Designing a nanobody against a DUF2293 protein

The target is a DUF2293 domain-containing protein from Thiocapsa bogorovii.

Target sequence: MNKEANKIKSDLKVFITTRESSCGECGEDLGRKAWITLEKDRGALCLSCADLDHLVFLPSGDAALTRRARKYSMLSAVVLKWSRARKRYERQGLLVEDQALEQAERECLADSEVRARRKNER

Starting nanobody, numbered sequentially along the chain like the target: QVQLQESGGGLVQPGGSLRLSCAASGFTVSTDLPGWFRQAPGKEREFVAASFQILGDTNYADSVKGRFTISTDNAKNTVYLQMNSLNSGDTAVYYCAAQDVLDVDDDLDEDDWYWGQGTQVTVSS

This is the structural model for those sequences.
Amino acid sequence: MNKEANKIKSDLKVFITTRESSCGECGEDLGRKAWITLEKDRGALCLSCADLDHLVFLPSGDAALTRRARKYSMLSAVVLKWSRARKRYERQGLLVEDQALEQAERECLADSEVRARRKNER
Amino acid sequence: QVQLQESGGGLVQPGGSLRLSCAASGFTVSTDLPGWFRQAPGKEREFVAASFQILGDTNYADSVKGRFTISTDNAKNTVYLQMNSLNSGDTAVYYCAAQDVLDVDDDLDEDDWYWGQGTQVTVSS
């Protein structure tokens, strides 16, 4: 019942690596393009050791969908990757709970249908 | 509060070497993103190098690859820039920079970098 996701999750970050890495908890070699979290005392953690492997990925691009999915998800993380072209970490999207994403998608679809009807009435 | 204090700038001959240092506080070089930028008079500030140790990501501008090396001393919370084979195009104010990737908000913005005061490097005979 008590998930401390809301208190600690507003700042959760997941990184997509560009180099070889290993998990600081289980020791598994993660290879390149691994998805990891950072713990200051343990280093990189794989998503399983960070208890994030049940989340689904929502790519960036739709602000309304992203805002709603984040709102409905008890546990979420921002996914970041280094951009060589822009010389900074860039947000790739969110990891969110599947049910939260589904609810957000339904609401966005309903809004799109309302807007389409208003256009047609012209 | 992040504070960055550069040292090691100065005058050097073409072909020479120089090592810059940046002591950091309020920021952890081993888990955050330390880096170096530079700005020549009348030009835009440009990226030089950054090291994200925990991800194994070390990135250099094309103009300095093979000549410059970024490194850290985690015990001293200090980042370095070793500059070799210097030429007149390297003359600039060099800024230590820091991005706290653990505190990055929804908005990915270049203004998330913190800057030191800069140290002048001048390459001339």

Nothing here has been tested at the bench, so every structure and every effect on binding is a computed prediction.

The first trial makes three substitutions in the nanobody: aspartate 57 to valine in CDR2, and glutamine 99 to leucine and valine 104 to isoleucine in CDR3. Together they are predicted to improve binding. The starting design has no reliable placement on the target, but this one settles. Val57 rests against the target's Trp82, while Ile104 meets its Phe15 and Tyr89 and makes a backbone hydrogen bond to its Lys13. Leu99 finds no lasting partner. Greasy side chains plausibly suit this aromatic surface, though we cannot credit any one of them. All three carry forward into the best design so far.

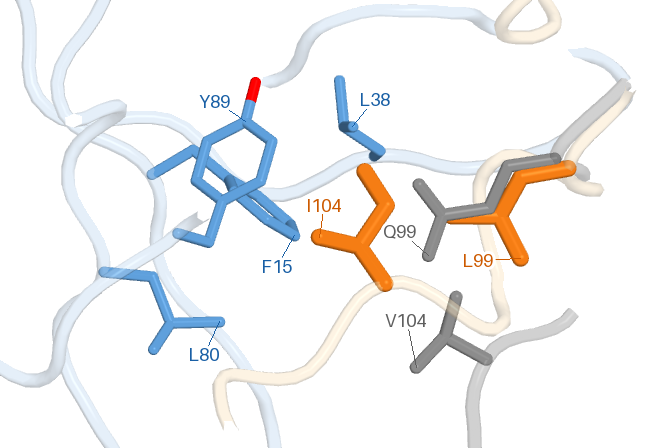
Valine 104 to isoleucine and glutamine 99 to leucine near target Phe15 and Tyr89, with the old binder laid onto the new pose, old side chains gray, new ones orange and target residues blue. In every panel, a dashed line is a polar contact in that particular model; only those that persist from model to model count as bonds in the text.

Next come glycine 56 to tyrosine and aspartate 105 to asparagine, a pair predicted to impair binding severely. Gly56 had a backbone hydrogen bond to the target's Thr18, and Asp105 formed salt bridges with its Lys13 and Arg91. Now the nanobody cannot be placed with confidence. Either crowding at the glycine or the missing negative charge could be responsible.

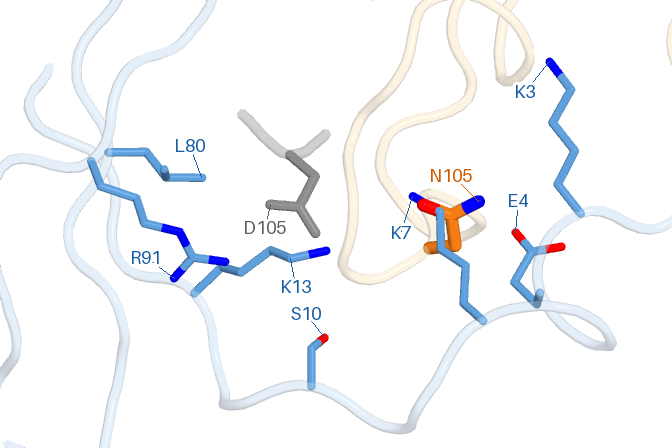
Aspartate 105 to asparagine, laid onto the earlier pose, with target Lys13, Leu80 and Arg91.

The third trial changes only leucine 55 to isoleucine, and it is predicted to be deleterious. This CDR2 leucine lay against the target's Phe15, Leu38 and Tyr89, its backbone hydrogen-bonded to that of Thr18. With isoleucine the binding mode becomes uncertain. The two side chains are equally large and similarly greasy, so shape seems to matter here.

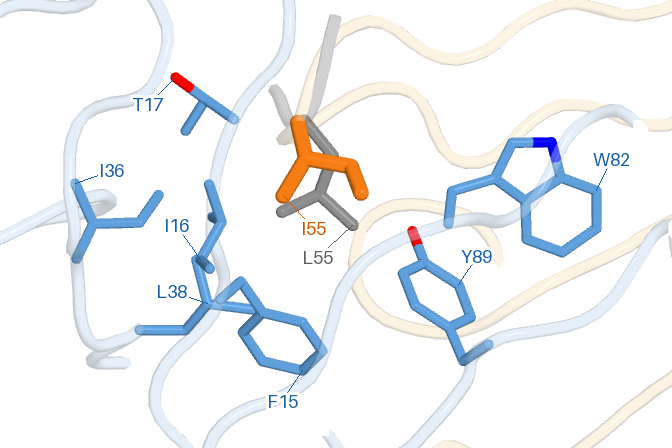
Leucine 55 to isoleucine, with target Phe15, Leu38 and Tyr89.

Next door, isoleucine 54 to phenylalanine is predicted to weaken binding. The isoleucine nestled against the target's Leu38 and Gly43, whereas the variant has no dependable placement. A rigid ring may fit poorly where the branched chain sat.

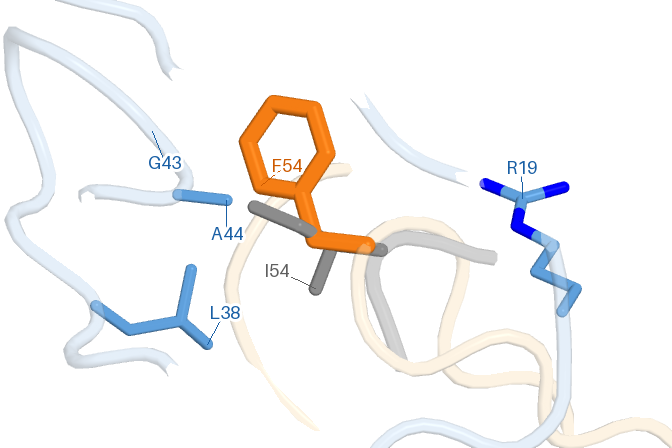
Isoleucine 54 to phenylalanine, with target Leu38, Gly43 and Ala44.

In CDR3, we now combine isoleucine 104 to leucine, aspartate 106 to phenylalanine and aspartate 111 to serine. The set is predicted to impair binding, and the complex is no longer well defined. Ile104 had touched the target's Phe15 and Tyr89, and Asp106 had a salt bridge with its Arg91, while Asp111 only grazed its Lys3. The first two seem to have more to lose, but this trial cannot separate them.

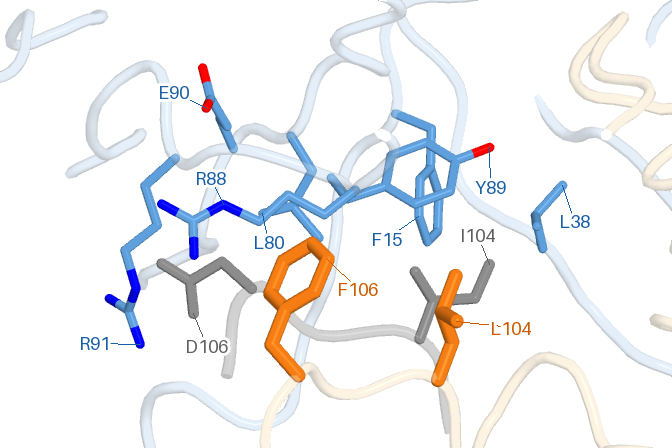
Aspartate 106 to phenylalanine and isoleucine 104 to leucine, with target Phe15, Tyr89 and Arg91.

The sixth trial takes glycine 56 to leucine, valine 101 to tyrosine and isoleucine 104 to phenylalanine. This is predicted to be strongly deleterious, and no trustworthy pose emerges. All three already engaged the target: Gly56 at Thr18, Val101 at Leu38, and Ile104 at Lys13, Phe15 and Tyr89. Each replacement is bulkier, so overcrowding is a reasonable guess.

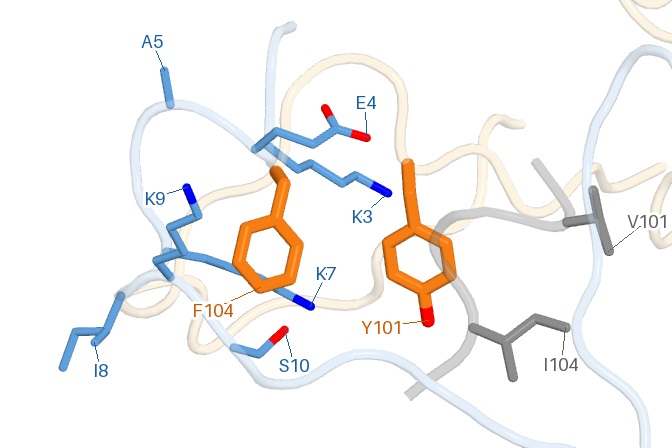
Isoleucine 104 to phenylalanine and valine 101 to tyrosine, laid onto the earlier pose, with target Lys3, Glu4 and Lys7.

Then we have aspartate 32 to glutamate in CDR1, isoleucine 104 back to valine, and aspartate 111 to phenylalanine. These are predicted to weaken binding greatly, leaving the nanobody's position unresolved. Asp32 had a salt bridge with the target's Lys40, and glutamate keeps the charge but changes the reach. Valine offers the target's Phe15 and Tyr89 less surface, and phenylalanine removes a charge that had hardly any contact. We cannot tell which matters most.

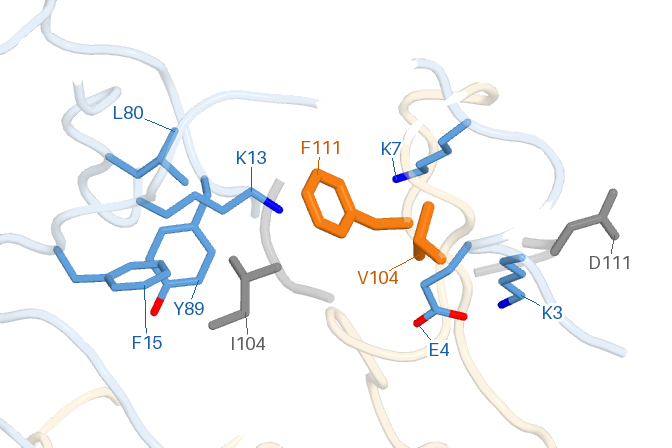
Isoleucine 104 to valine and aspartate 111 to phenylalanine, laid onto the earlier pose, with target Lys3, Phe15 and Tyr89.

The eighth trial returns to CDR2, with phenylalanine 52 to glutamine and glutamine 53 to glutamate. The pair is predicted to strengthen binding. Phe52 had leaned on the target's Trp82 and Tyr89, yet Gln52 holds no persistent contact. Glu53 keeps the backbone hydrogen bond to the target's Arg19, and its charge may suit that basic neighbor.

The nanobody also shifts. Its Leu33 reaches the target's Trp82, its Ile54 adds Ala44, and its Val101 moves from Leu38 to Phe15. Meanwhile its Ile104 leaves Phe15, and its Tyr60 loses a backbone hydrogen bond to the target's Lys87. Perhaps removing the ring lets the loops seat better. Both substitutions join the best design so far.

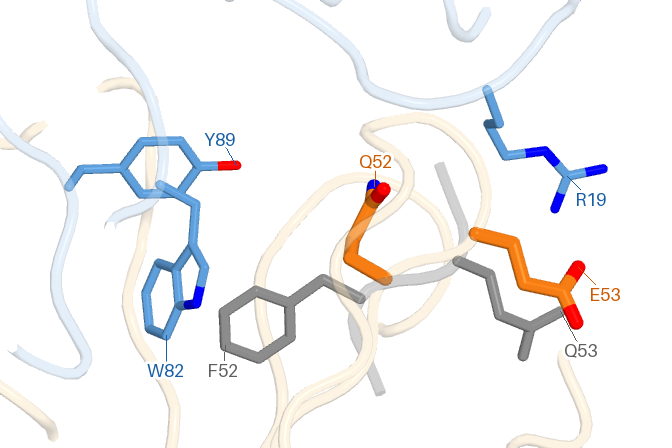
Phenylalanine 52 to glutamine and glutamine 53 to glutamate, with target Arg19, Trp82 and Tyr89.

On that background, isoleucine 54 to valine, leucine 55 to glycine and aspartate 106 to arginine are predicted to impair binding sharply. No convincing placement remains. The first two strip away carbon that covered the target's Leu38 and the surface around it. The third puts a positive charge where Asp106 paired with the target's Arg91. Lost packing and repulsion could both contribute.

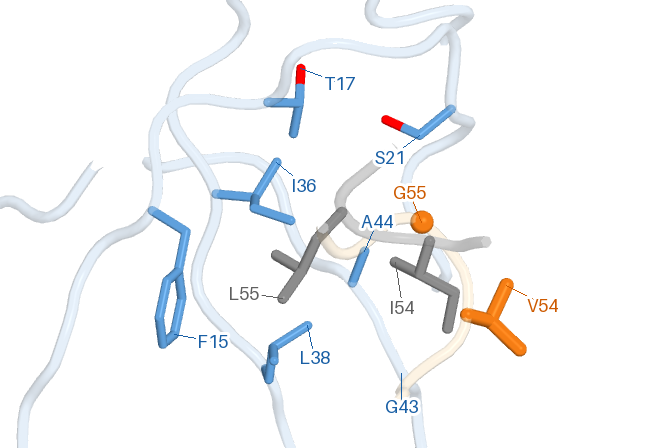
Isoleucine 54 to valine and leucine 55 to glycine, with target Phe15, Leu38, Gly43 and Ala44.

The tenth trial pairs leucine 55 to histidine with aspartate 106 to glutamate, and is predicted to be deleterious. His55 still touches the target's Leu38 and Tyr89, and even hydrogen-bonds to the tyrosine, but it loses Phe15 and the backbone link to Thr18. Glu106 trades the target's Val78 and Arg91 for a salt bridge with Arg70. The nanobody's Leu99 also reaches Tyr89, but the new contacts apparently fail to replace the old.

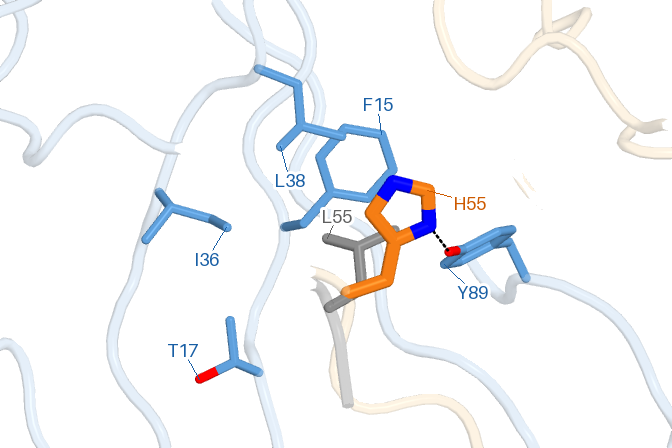
Leucine 55 to histidine, with target Phe15, Leu38 and Tyr89.

What about leucine 55 to proline, on its own? It is predicted to weaken binding. The nanobody adopts a different pose, in which Pro55 keeps no regular contact with the target. Proline lacks leucine's reach toward the target's Phe15, Leu38 and Tyr89, and it constrains a backbone that had bonded to Thr18. Both features may count against it.

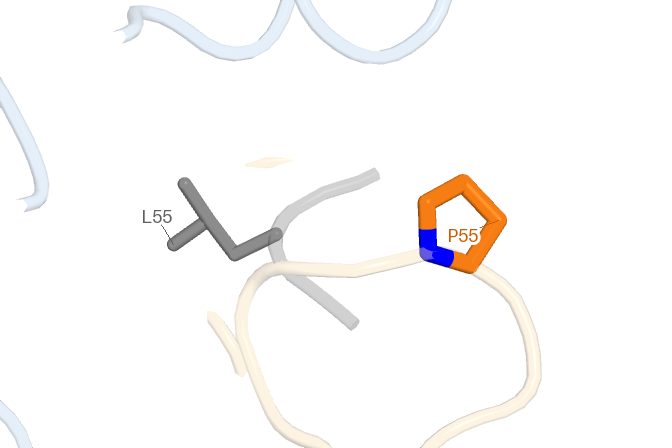
Leucine 55 to proline, with the old binder laid onto the new pose and no target residue near enough to draw.

Now take threonine 28 to arginine, isoleucine 54 to methionine and aspartate 109 to isoleucine. The combination is predicted to be highly deleterious. Position 28 stays out of the interface with either residue. Met54 retains the target's Leu38 and Gly43 but not Ala44, and Ile109 loses the backbone hydrogen bond that Asp109 made to its Arg88. The nanobody's Asn59, Leu102 and Asp106 also let go of the target's Lys87, Phe15 and Val78, respectively, which suggests a broad loosening.

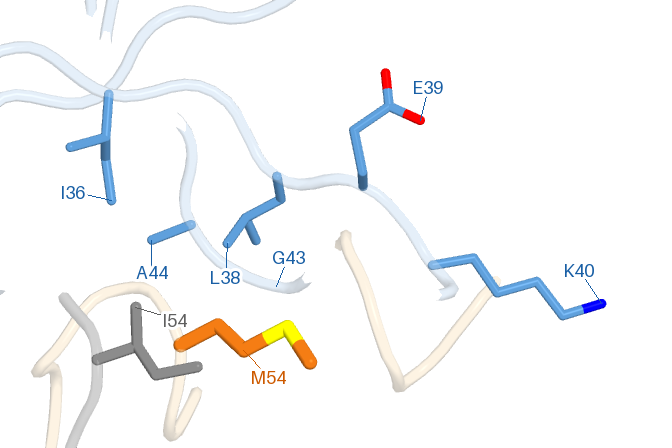
Isoleucine 54 to methionine, with target Leu38, Gly43 and Ala44.

The thirteenth trial, leucine 55 to glutamate, is predicted to impair binding drastically, and the pose becomes unreliable. Where leucine met the target's Phe15, Leu38 and Tyr89, a carboxylate would probably be costly to pull out of water. Taken with the other variants here, this points to a site that wants both leucine's greasiness and its shape.

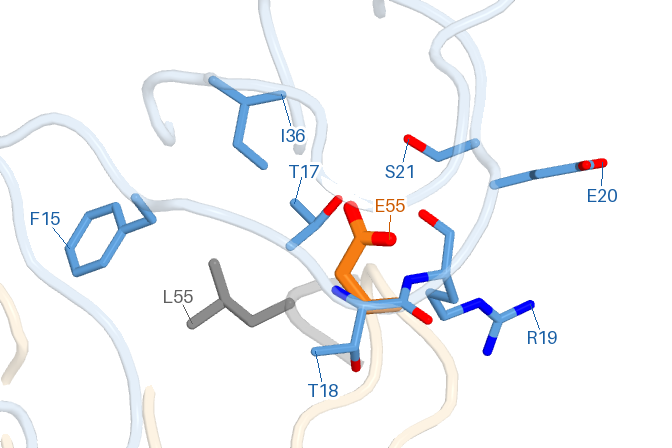
Leucine 55 to glutamate, laid onto the earlier pose, with target Phe15, Thr17 and Thr18.

In CDR1, aspartate 32 to glycine and leucine 33 to phenylalanine are together predicted to weaken binding. Glycine gives up the salt bridge with the target's Lys40, while Phe33 touches the same Trp82 and Tyr89 that leucine did. The nanobody's Leu55 gains a backbone hydrogen bond to the target's Thr18, but CDR3 loses contacts with its Phe15, Val78 and Arg88. The missing charge is a plausible cause, although the larger ring may share the blame.

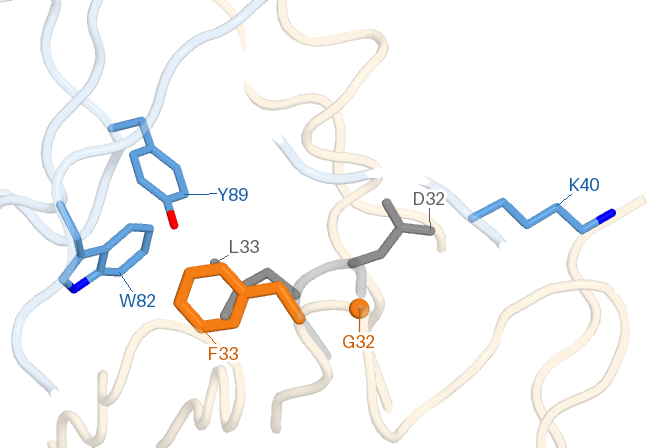
Leucine 33 to phenylalanine and aspartate 32 to glycine, with target Lys40, Trp82 and Tyr89.

We move to aspartate 106 to tyrosine with aspartate 111 to lysine, which is predicted to impair binding. In the best design so far, these aspartates form salt bridges with the target's Arg91 and Arg88, respectively. Tyr106 instead lies against its Leu80, and Lys111 drops out of contact. The nanobody's Asp109 swaps its backbone hydrogen bond to Arg88 for a salt bridge, and its Leu102 gains a backbone bond to the target's Lys13. Even so, this basic patch seems to prefer the original acids.

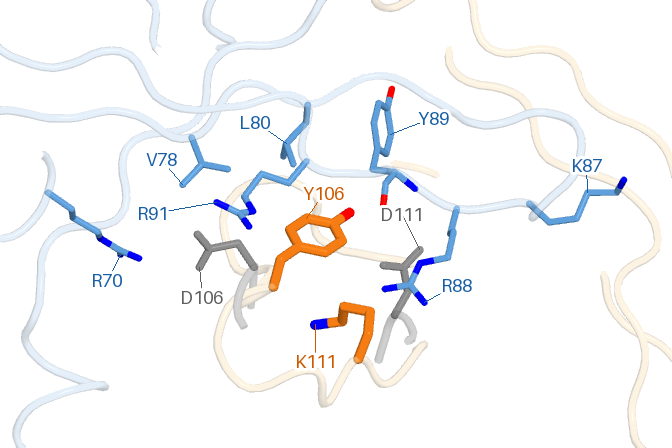
Aspartate 106 to tyrosine and aspartate 111 to lysine, with target Leu80, Arg88 and Arg91.

Changed alone, aspartate 111 to tryptophan is predicted to be deleterious. The indole lies against the target's Arg88 and Tyr89, but the salt bridge with Arg88 is gone. The nanobody's Asp106 also ends up near the like charge of the target's Asp11. The added packing appears not to repay these electrostatic costs.

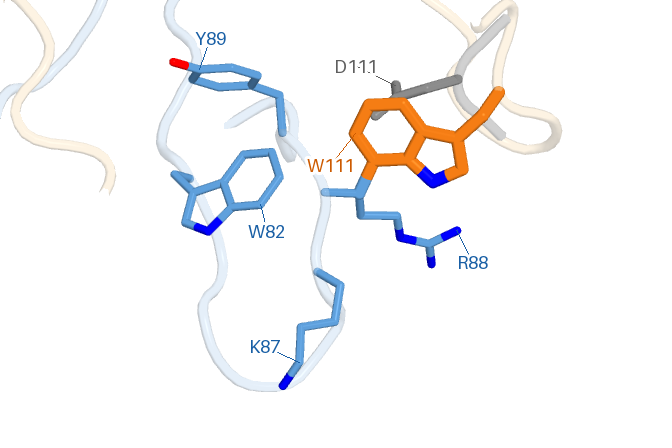
Aspartate 111 to tryptophan, with target Arg88 and Tyr89.

The seventeenth trial changes leucine 33 to asparagine, which is predicted to improve binding. Leucine touched the target's Trp82 and Tyr89. Asparagine leaves the tryptophan but stays against the tyrosine and adds a hydrogen bond to it. Elsewhere, the nanobody's Ala50 meets Trp82, its Leu99 meets Tyr89, and its Leu55 gains a backbone hydrogen bond to Thr18, while its Asn59 and Leu102 lose the target's Lys87 and Phe15. A compact polar group seems to satisfy the tyrosine while letting other residues pack. This substitution is kept.

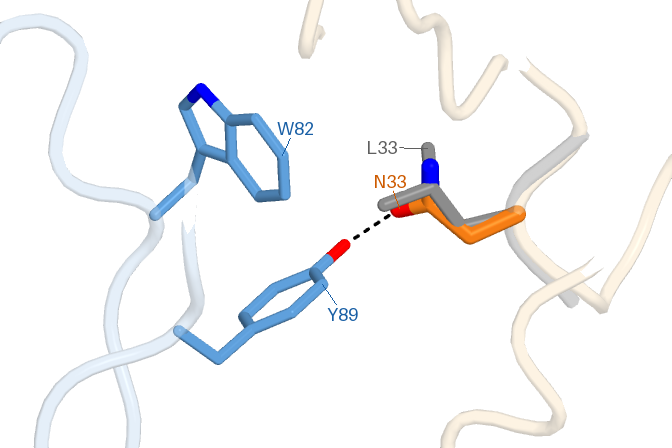
Leucine 33 to asparagine, with target Trp82 and Tyr89.

That gives the best design overall, carrying Asn33, Gln52, Glu53, Val57, Leu99 and Ile104. It is predicted to bind far better than the starting nanobody, with a confidently modelled interface.

Final sequence: QVQLQESGGGLVQPGGSLRLSCAASGFTVSTDNPGWFRQAPGKEREFVAASQEILGVTNYADSVKGRFTISTDNAKNTVYLQMNSLNSGDTAVYYCAALDVLDIDDDLDEDDWYWGQGTQVTVSS

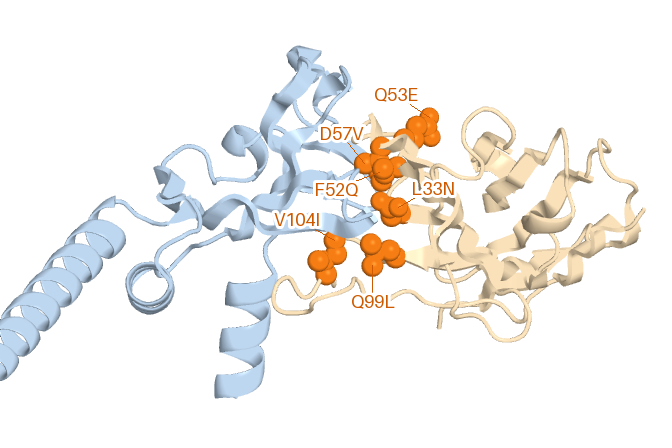
The whole final complex, with the target pale blue, the binder pale orange and side chains that differ from the start as orange spheres.

So what does this target want? The predictions favor covering its hydrophobic strand residues with moderately sized aliphatic side chains. The clearest case is the binder's Leu55, which sits against the target's Phe15, Ile36, Leu38 and Tyr89 and bonds through its backbone to Thr18. Beside it, the binder is best with isoleucine at 54 and, on less direct evidence, glycine at 56. Its Leu99, Val101 and Ile104 gather around the target's Tyr89, where a small hydrogen-bonding partner, Asn33, is preferred to leucine. The target's Trp82 is covered by the binder's Val57, Ala50 and Asn59, along with Phe47 and Trp113.

Around that core, the predictions favor acids facing the target's basic residues: the binder's Asp32 and Asp100 at Lys40, Asp106 at Arg91, and Asp111 at Arg88, although that last pair no longer forms a salt bridge in the final model. They argue against replacing Leu55, especially with an acid, against adding aromatic bulk at 54 or 111, and against stripping CDR3 of its aspartates, bearing in mind that many of those changes were tried only in combination.